# Nanobody design against a molybdopterin synthase sulfur carrier subunit

The target is the molybdopterin synthase sulfur carrier subunit from Bacteroidota.

Target sequence: MELLIFGSLTDIIGKNSLVLEAPNNTEQLKKSLLEQYPGLAQAHYFLAINKIMVHDNQPLQEGDVVALMPAFSGG

Starting nanobody, numbered sequentially along the chain: QVQLVESGGGLVQAGGSLRLSCAASRRLSEDDGMAWFRQAPGKEREFVAKIRWSRGTTTYGDSVKGRFTISRDKGKNTVYLQMDSLKPEDTAVYYCAANALYILSDSAEYYSYWGQGTQVTVSS

The predicted pose of the binder on its target:
Amino acid sequence: MELLIFGSLTDIIGKNSLVLEAPNNTEQLKKSLLEQYPGLAQAHYFLAINKIMVHDNQPLQEGDVVALMPAFSGG
Amino acid sequence: QVQLVESGGGLVQAGGSLRLSCAASRRLSEDDGMAWFRQAPGKEREFVAKIRWSRGTTTYGDSVKGRFTISRDKGKNTVYLQMDSLKPEDTAVYYCAANALYILSDSAEYYSYWGQGTQVTVSS
Repeated sequence: MELLIFGSLTDIIGKNSLVLEAPNNTEQLKKSLLEQYPGLAQAHYFLAINKIMVHDNQPLQEGDVVALMPAFSGG
Repeated sequence: QVQLVESGGGLVQAGGSLRLSCAASRRLSEDDGMAWFRQAPGKEREFVAKIRWSRGTTTYGDSVKGRFTISRDKGKNTVYLQMDSLKPEDTAVYYCAANALYILSDSAEYYSYWGQGTQVTVSS
């Protein structure tokens, strides 16, 4: 799975992309990201899977491209 | 946050065996990656082996493949490195490392949590 990181999130994570074995789902991905990068606790972001924004827990598969995108307050 | 504590290092003759242990301070999750690295004096840290906690997927560095085995005991939150057929060039400080994501790269830069290291010395 490829993880693409955008905007201010690159300052927190220190990279613009990561290649990893896919977690089972997006909730697990968010938990693992927070554990690895505690600075994400202070950030608002959303996920897109293969260019489609997702709001609820979704399954992940190898070969997915997941984007972490900053969410601005006031949006 | 996770704290990692290595044990099992020591002095051993060439051809001998040692088992290293790495105990984690919290229950490891499905996506946690645990790895062993080693560093000899004056050298860069070298990848030794890694394991995905829940799935048991393993990867080995070329210099240890076939001689070293990484394993885990989920009940004890512990990762092991069984080192067989030890050679003098295996002499190093061995470090346990953890990543909450199973990153495909073997680079040390992706690991945020490190133990203090345990010395392994292999005499000829």

All structures and binding outcomes here are computed predictions, and none has been tested experimentally.

## CDR3 at Glu21 and the target helix

Trial 1. The starting design is the current lead. Its Tyr102, in CDR3, lies against target Glu21, and their backbones hydrogen-bond. What happens to predicted binding if we go with Y102F?

Result: It gets weaker. No reliable binding pose emerges. The mutation removes only a hydroxyl, which makes no identified contact, so the loss is unexplained.

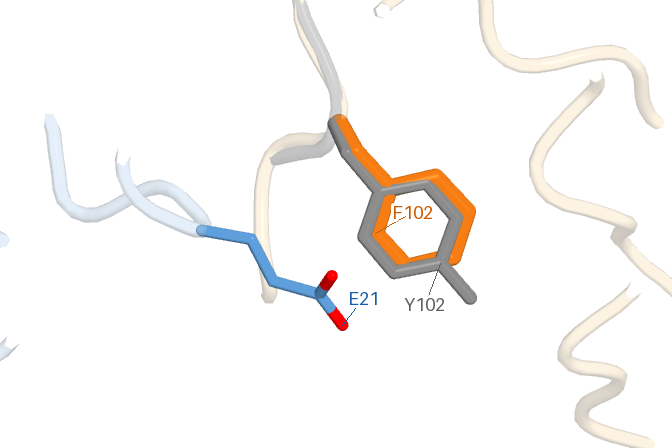
Y102F beside target Glu21, with the old side chain in gray, the new one in orange and target residues in blue. Dashes in these pictures mark polar contacts in a single prediction; the discussion ignores those that don't recur across predictions.

Trial 2. Binder Ala100, in CDR3, rests on target Ser32, Glu35 and Gln36, its backbone hydrogen-bonding to Ser32 and Gln36. Gain, loss or no change from A100I?

Result: A large predicted loss. The binder cannot be placed with confidence. A position this close to the target helix probably lacks room for a larger side chain.

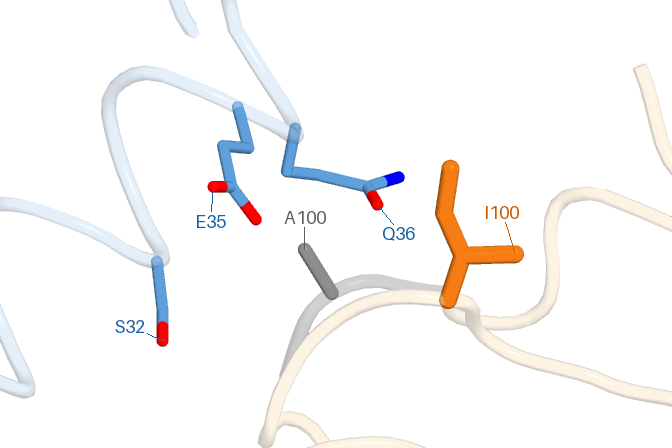
A100I with target Ser32, Glu35 and Gln36.

## Polar contacts of CDR1 and CDR3

Trial 3. Binder Asp32, in CDR1, has no stable contact with the target. In which direction does D32Y push predicted binding?

Result: Sharply upward, and this design becomes the current lead. Tyr32 lies against target Glu35 and hydrogen-bonds to it. Binder Arg55 gains a salt bridge to target Glu62 and binder Asn99 engages target Gln36, while binder Ala100 and Leu101 release target Ser32 and Leu20, respectively. Tyrosine probably helps by reaching Glu35 and by removing a negative charge near it.

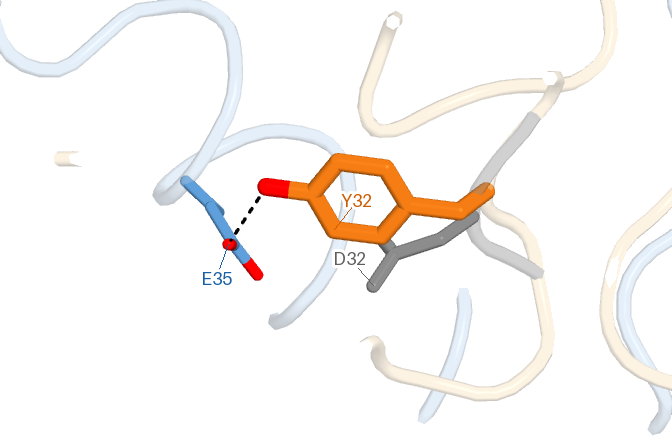
D32Y with target Glu35.

Trial 4. Binder Glu109, in CDR3, forms a salt bridge with target Lys15. Does E109R reduce the binder's predicted affinity?

Result: Yes, it drops steeply. Arg109 finds no lasting partner, and binder Glu30 loses its hydrogen bond to target Asn24. Reversing the charge likely turns attraction to Lys15 into repulsion.

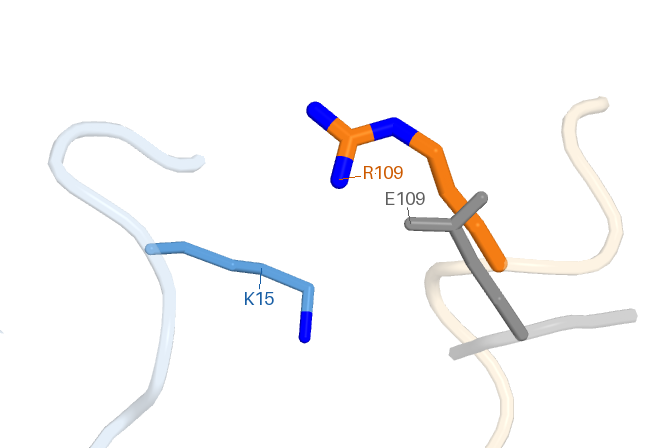
E109R with target Lys15.

Trial 5. Binder Glu30, in CDR1, hydrogen-bonds to target Asn24. What does E30T do to modelled binding?

Result: It weakens it. Thr30 only grazes target Gln28. Binder Ala100 and Leu101 regain contacts, but binder Arg55 lets go of target Ala22 and Glu62, and binder Asn99 loses its hydrogen bond to target Gln36. A short, branched side chain may seat the loop differently, with effects across the interface.

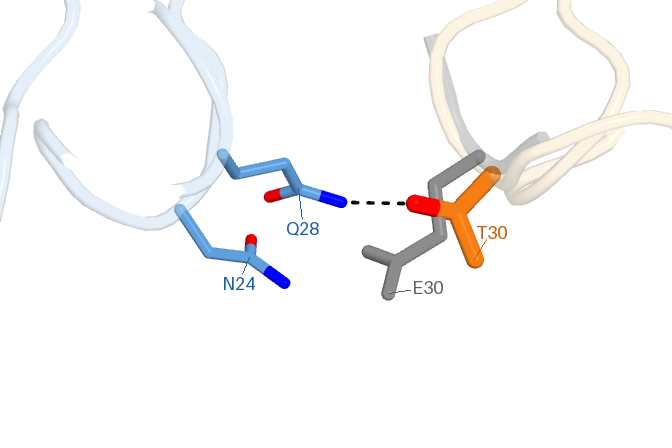
E30T with target Asn24 and Gln28.

Trial 6. Binder Asn99, in CDR3, presses against target Gln36 and hydrogen-bonds to it. What happens to predicted binding if we go with N99Q?

Result: It improves, and the current lead now carries D32Y and N99Q. Gln99 itself hardly meets Gln36. The backbone of binder Tyr110 now hydrogen-bonds to Gln36, and binder Tyr113 to the backbone of target Glu35, while binder Arg55 loses hydrogen bonds to target Ala22 and Asn24. The benefit may be indirect, through how CDR3 settles on the helix.

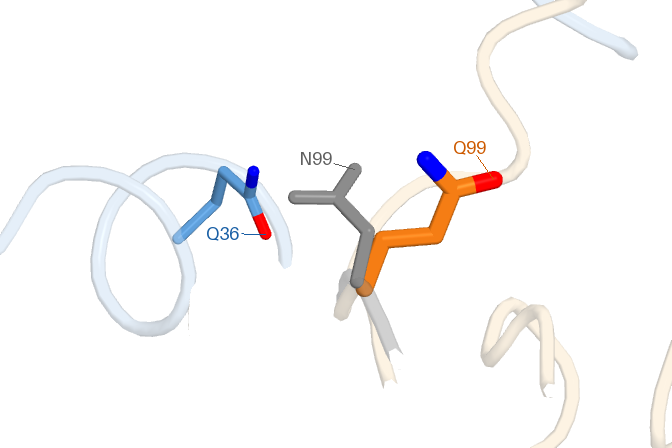
N99Q with target Gln36.

Trial 7. Binder Glu30 still hydrogen-bonds to target Asn24 in the current lead. Gain, loss or no change from E30Q?

Result: No real change is predicted, so Glu30 stays. Gln30 merely brushes Asn24, which suggests that both the charge and the hydrogen bond are dispensable. Threonine's cost, seen on an earlier lead, more likely reflects its shape.

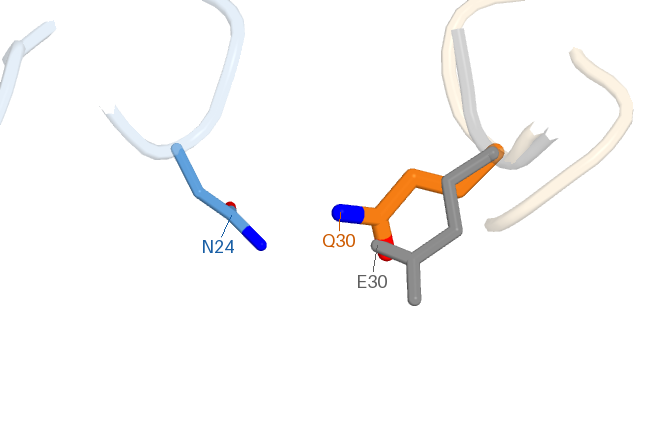
E30Q with target Asn24.

## CDR3 along Lys15, the strand and the helix

Trial 8. The ring of binder Tyr110 lies on target Lys15 and Leu18, and its backbone hydrogen-bonds to target Gln36. In which direction does Y110F push predicted binding?

Result: Nowhere; it stays about level, and Tyr110 is kept. Phe110 preserves all these contacts, so the hydroxyl appears to add little.

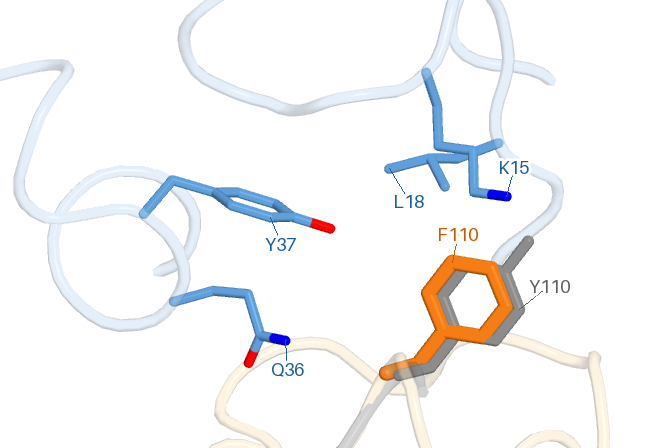
Y110F with target Lys15, Leu18, Gln36 and Tyr37.

Trial 9. Binder Ile103, in CDR3, sits against Leu18 on the target strand. Does I103A reduce the binder's predicted affinity?

Result: Yes, by a wide margin. Ala103 loses Leu18 and only skims target Val19 and Leu20. A methyl group is probably too small to cover this hydrophobic patch.

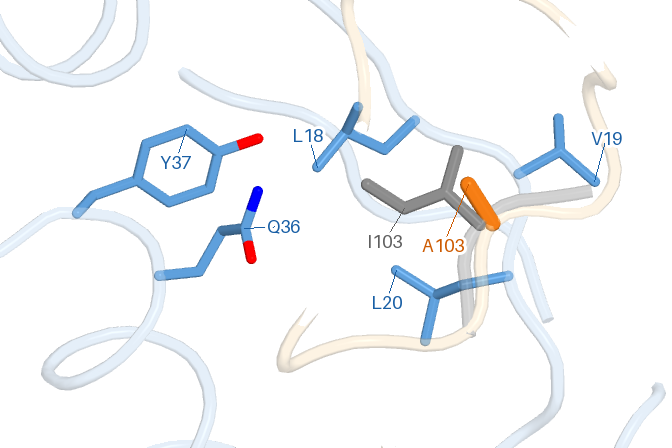
I103A with target Leu18, Val19, Leu20, Gln36 and Tyr37.

Trial 10. Binder Tyr110 covers target Lys15 and Leu18, with its backbone bonded to target Gln36. What does Y110D do to modelled binding?

Result: Nothing notable; it holds steady, and the current lead stands. Asp110 keeps the backbone bond and trades the ring's packing for a salt bridge with Lys15. The charge pair plausibly makes up for the lost surface.

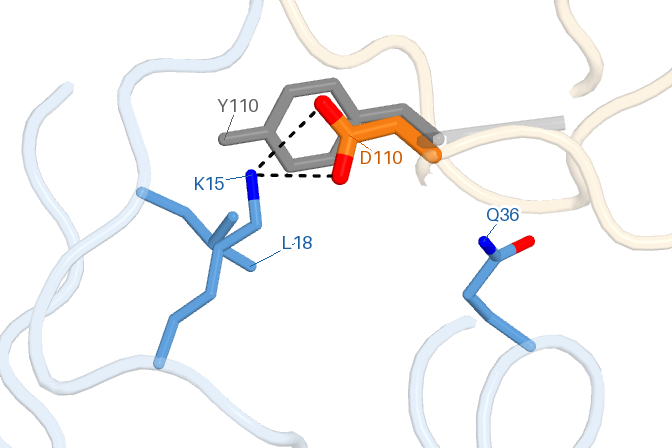
Y110D with target Lys15, Leu18 and Gln36.

Trial 11. The current lead still has Tyr110 against target Lys15 and Leu18. What happens to predicted binding if we go with Y110L?

Result: It gets much weaker. Leu110 retains only the backbone hydrogen bond to target Gln36. Tyrosine, phenylalanine and aspartate all engage Lys15, by ring or by charge, and leucine's failure to do so likely explains the difference.

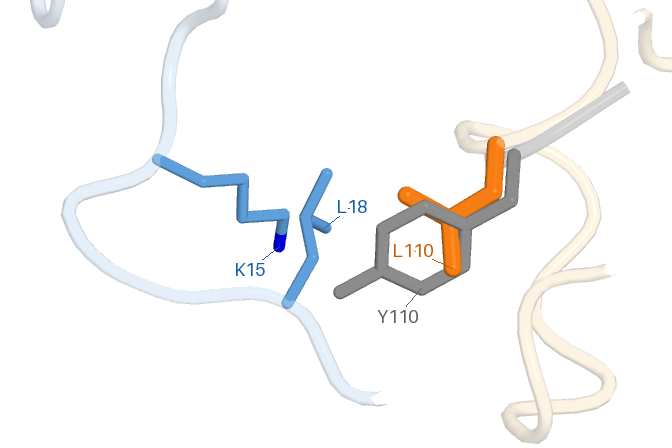
Y110L with target Lys15 and Leu18.

Trial 12. Binder Leu101, in CDR3, nestles against Ser32 and Leu33 of the target helix. Gain, loss or no change from L101H?

Result: A heavy predicted loss. The model finds no convincing pose. Histidine's rigid, polar ring is probably a poor match for this largely hydrophobic site.

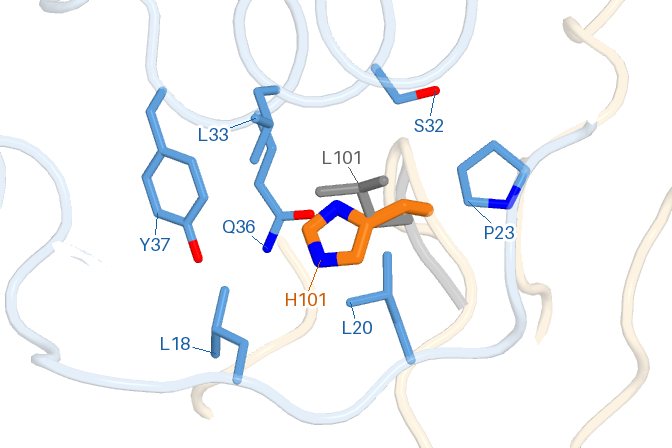
L101H with target Leu18, Leu20, Pro23, Ser32, Leu33, Gln36 and Tyr37.

Trial 13. Binder Leu104, in CDR3, pairs its backbone with target Val19 and contacts target Val19, Leu20 and Glu21. In which direction does L104V push predicted binding?

Result: Neither way to speak of, so Leu104 remains. Val104 no longer reaches Glu21, and binder Tyr113 loses its bond to the backbone of target Glu35. The backbone pairing and the packing on Val19 and Leu20 survive, and these are presumably what matter.

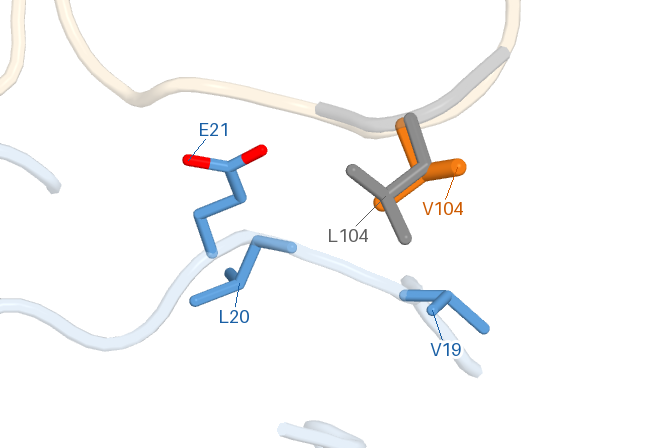
L104V with target Val19, Leu20 and Glu21.

Trial 14. Binder Ala100 now rests on target Glu35 and Gln36, with a backbone hydrogen bond to Gln36. Does A100L reduce the binder's predicted affinity?

Result: Yes, severely. Leu100 keeps these contacts and adds a backbone hydrogen bond to target Ser32, but binder Tyr32 stops packing against Glu35. The contacts alone hardly explain so large a drop, though the similar outcome with isoleucine points to crowding.

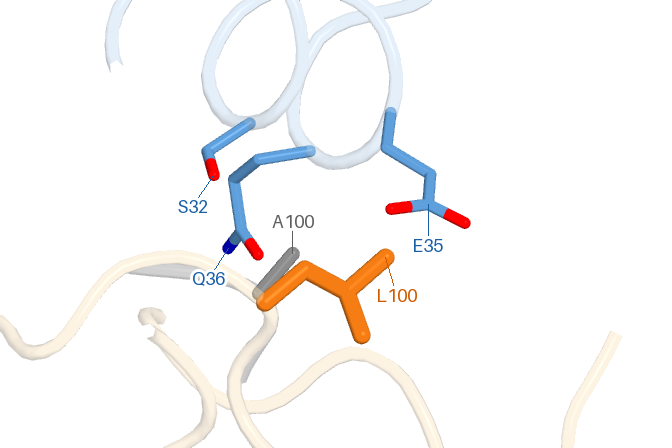
A100L with target Ser32, Glu35 and Gln36.

## Around Glu35 and Gln36

Trial 15. Binder Ser112, in CDR3, hydrogen-bonds to target Gln36. What does S112I do to modelled binding?

Result: It strengthens it, and S112I joins D32Y and N99Q in the current lead. Ile112 gives up the hydrogen bond and lies across target Glu35 and Gln36. Binder Tyr113 switches its bond from the backbone of Glu35 to the side chain. In CDR2, Arg55 regains target Ala22 and Thr57 meets target Glu21, while binder Ile103 and Leu104 ease away from target Leu18 and Glu21, respectively. Covering the nonpolar stems of Glu35 and Gln36 may be worth more than serine's hydrogen bond.

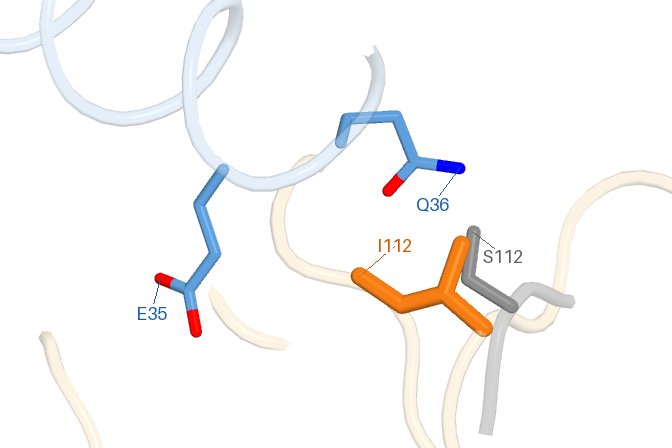
S112I with target Glu35 and Gln36.

Trial 16. Binder Ile103 now has only light contact with target Leu18, Val19, Leu20, Gln36 and Tyr37. What happens to predicted binding if we go with I103W?

Result: It is roughly unchanged, and Ile103 stays. Trp103 packs against target Leu3, Leu18, Leu20, Gln36 and Tyr37 and hydrogen-bonds to Gln36. Binder Leu101 also reaches target Leu20 and Leu29. However, binder Asp31 loses its bond to target Gln28, and binder Leu104 slips off Leu20. The site seems to accept extra bulk, with gains and losses perhaps cancelling.

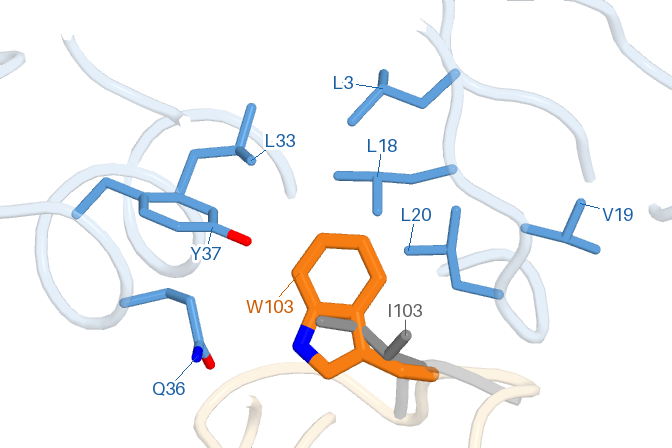
I103W with target Leu3, Leu18, Val19, Leu20, Leu33, Gln36 and Tyr37.

Trial 17. Binder Tyr32 lies against target Glu35 and hydrogen-bonds to it. Gain, loss or no change from Y32L?

Result: A predicted loss. Leu32 makes no lasting target contact, although binder Tyr113 now packs against Glu35. Leucine is uncharged too, so tyrosine's advantage over aspartate probably owes something to its reach and hydroxyl.

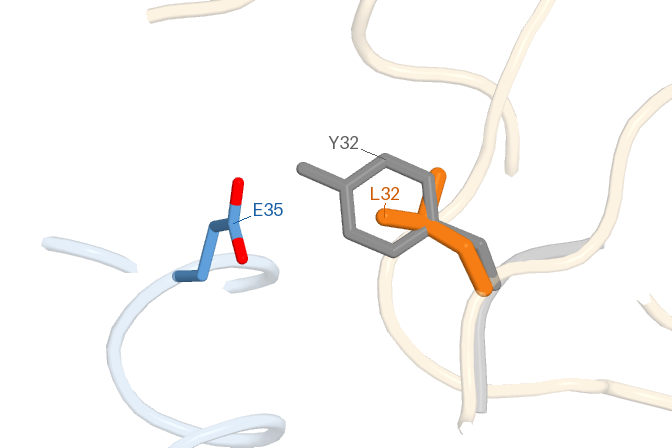
Y32L with target Glu35.

## What the target wants

The best design carries D32Y, N99Q and S112I. Its interface is modelled with confidence, and its predicted binding is far better than that of the starting nanobody.

Final sequence: QVQLVESGGGLVQAGGSLRLSCAASRRLSEDYGMAWFRQAPGKEREFVAKIRWSRGTTTYGDSVKGRFTISRDKGKNTVYLQMDSLKPEDTAVYYCAAQALYILSDSAEYYIYWGQGTQVTVSS

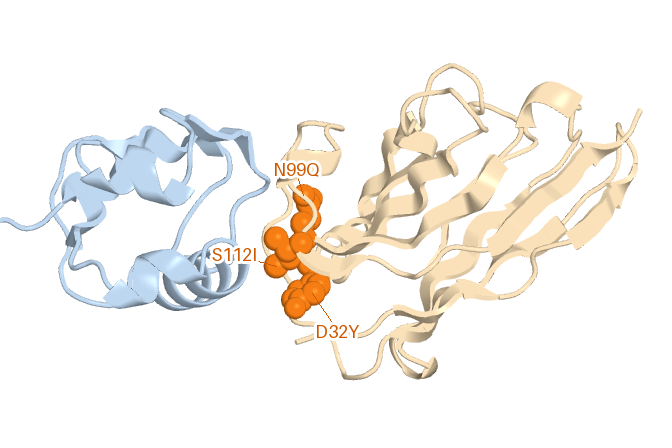
The whole final complex, with the target in pale blue, the binder in pale orange and side chains that differ from the start as orange spheres.

At the target helix, the predictions favor a binder that surrounds Glu35 and Gln36. Tyrosine at binder position 32 supplies packing and a hydrogen bond, isoleucine at 112 covers both target side chains, and glutamine at 99 seems to help indirectly. Position 100 does best as a small alanine, and 101 as a hydrophobic leucine against target Ser32 and Leu33.

Along the target strand, they favor backbone pairing of binder Tyr102 with Glu21 and of binder Leu104 with Val19, where valine serves about as well as leucine. Position 103 needs a sizeable hydrophobic side chain, though tryptophan adds no net benefit. Near target Lys15, they favor glutamate at binder 109 and an aromatic ring or aspartate at 110.

Binder Arg26, Arg52 and Arg55 form modelled salt bridges with target Glu35, Glu21 and Glu62, respectively, but no trial tests their importance. Binder position 30 accepts glutamate or glutamine.

The predictions argue against bulk at binder position 100, histidine at 101, phenylalanine at 102, alanine at 103, a positive charge at 109, leucine at 110, threonine at 30, and aspartate or leucine at 32.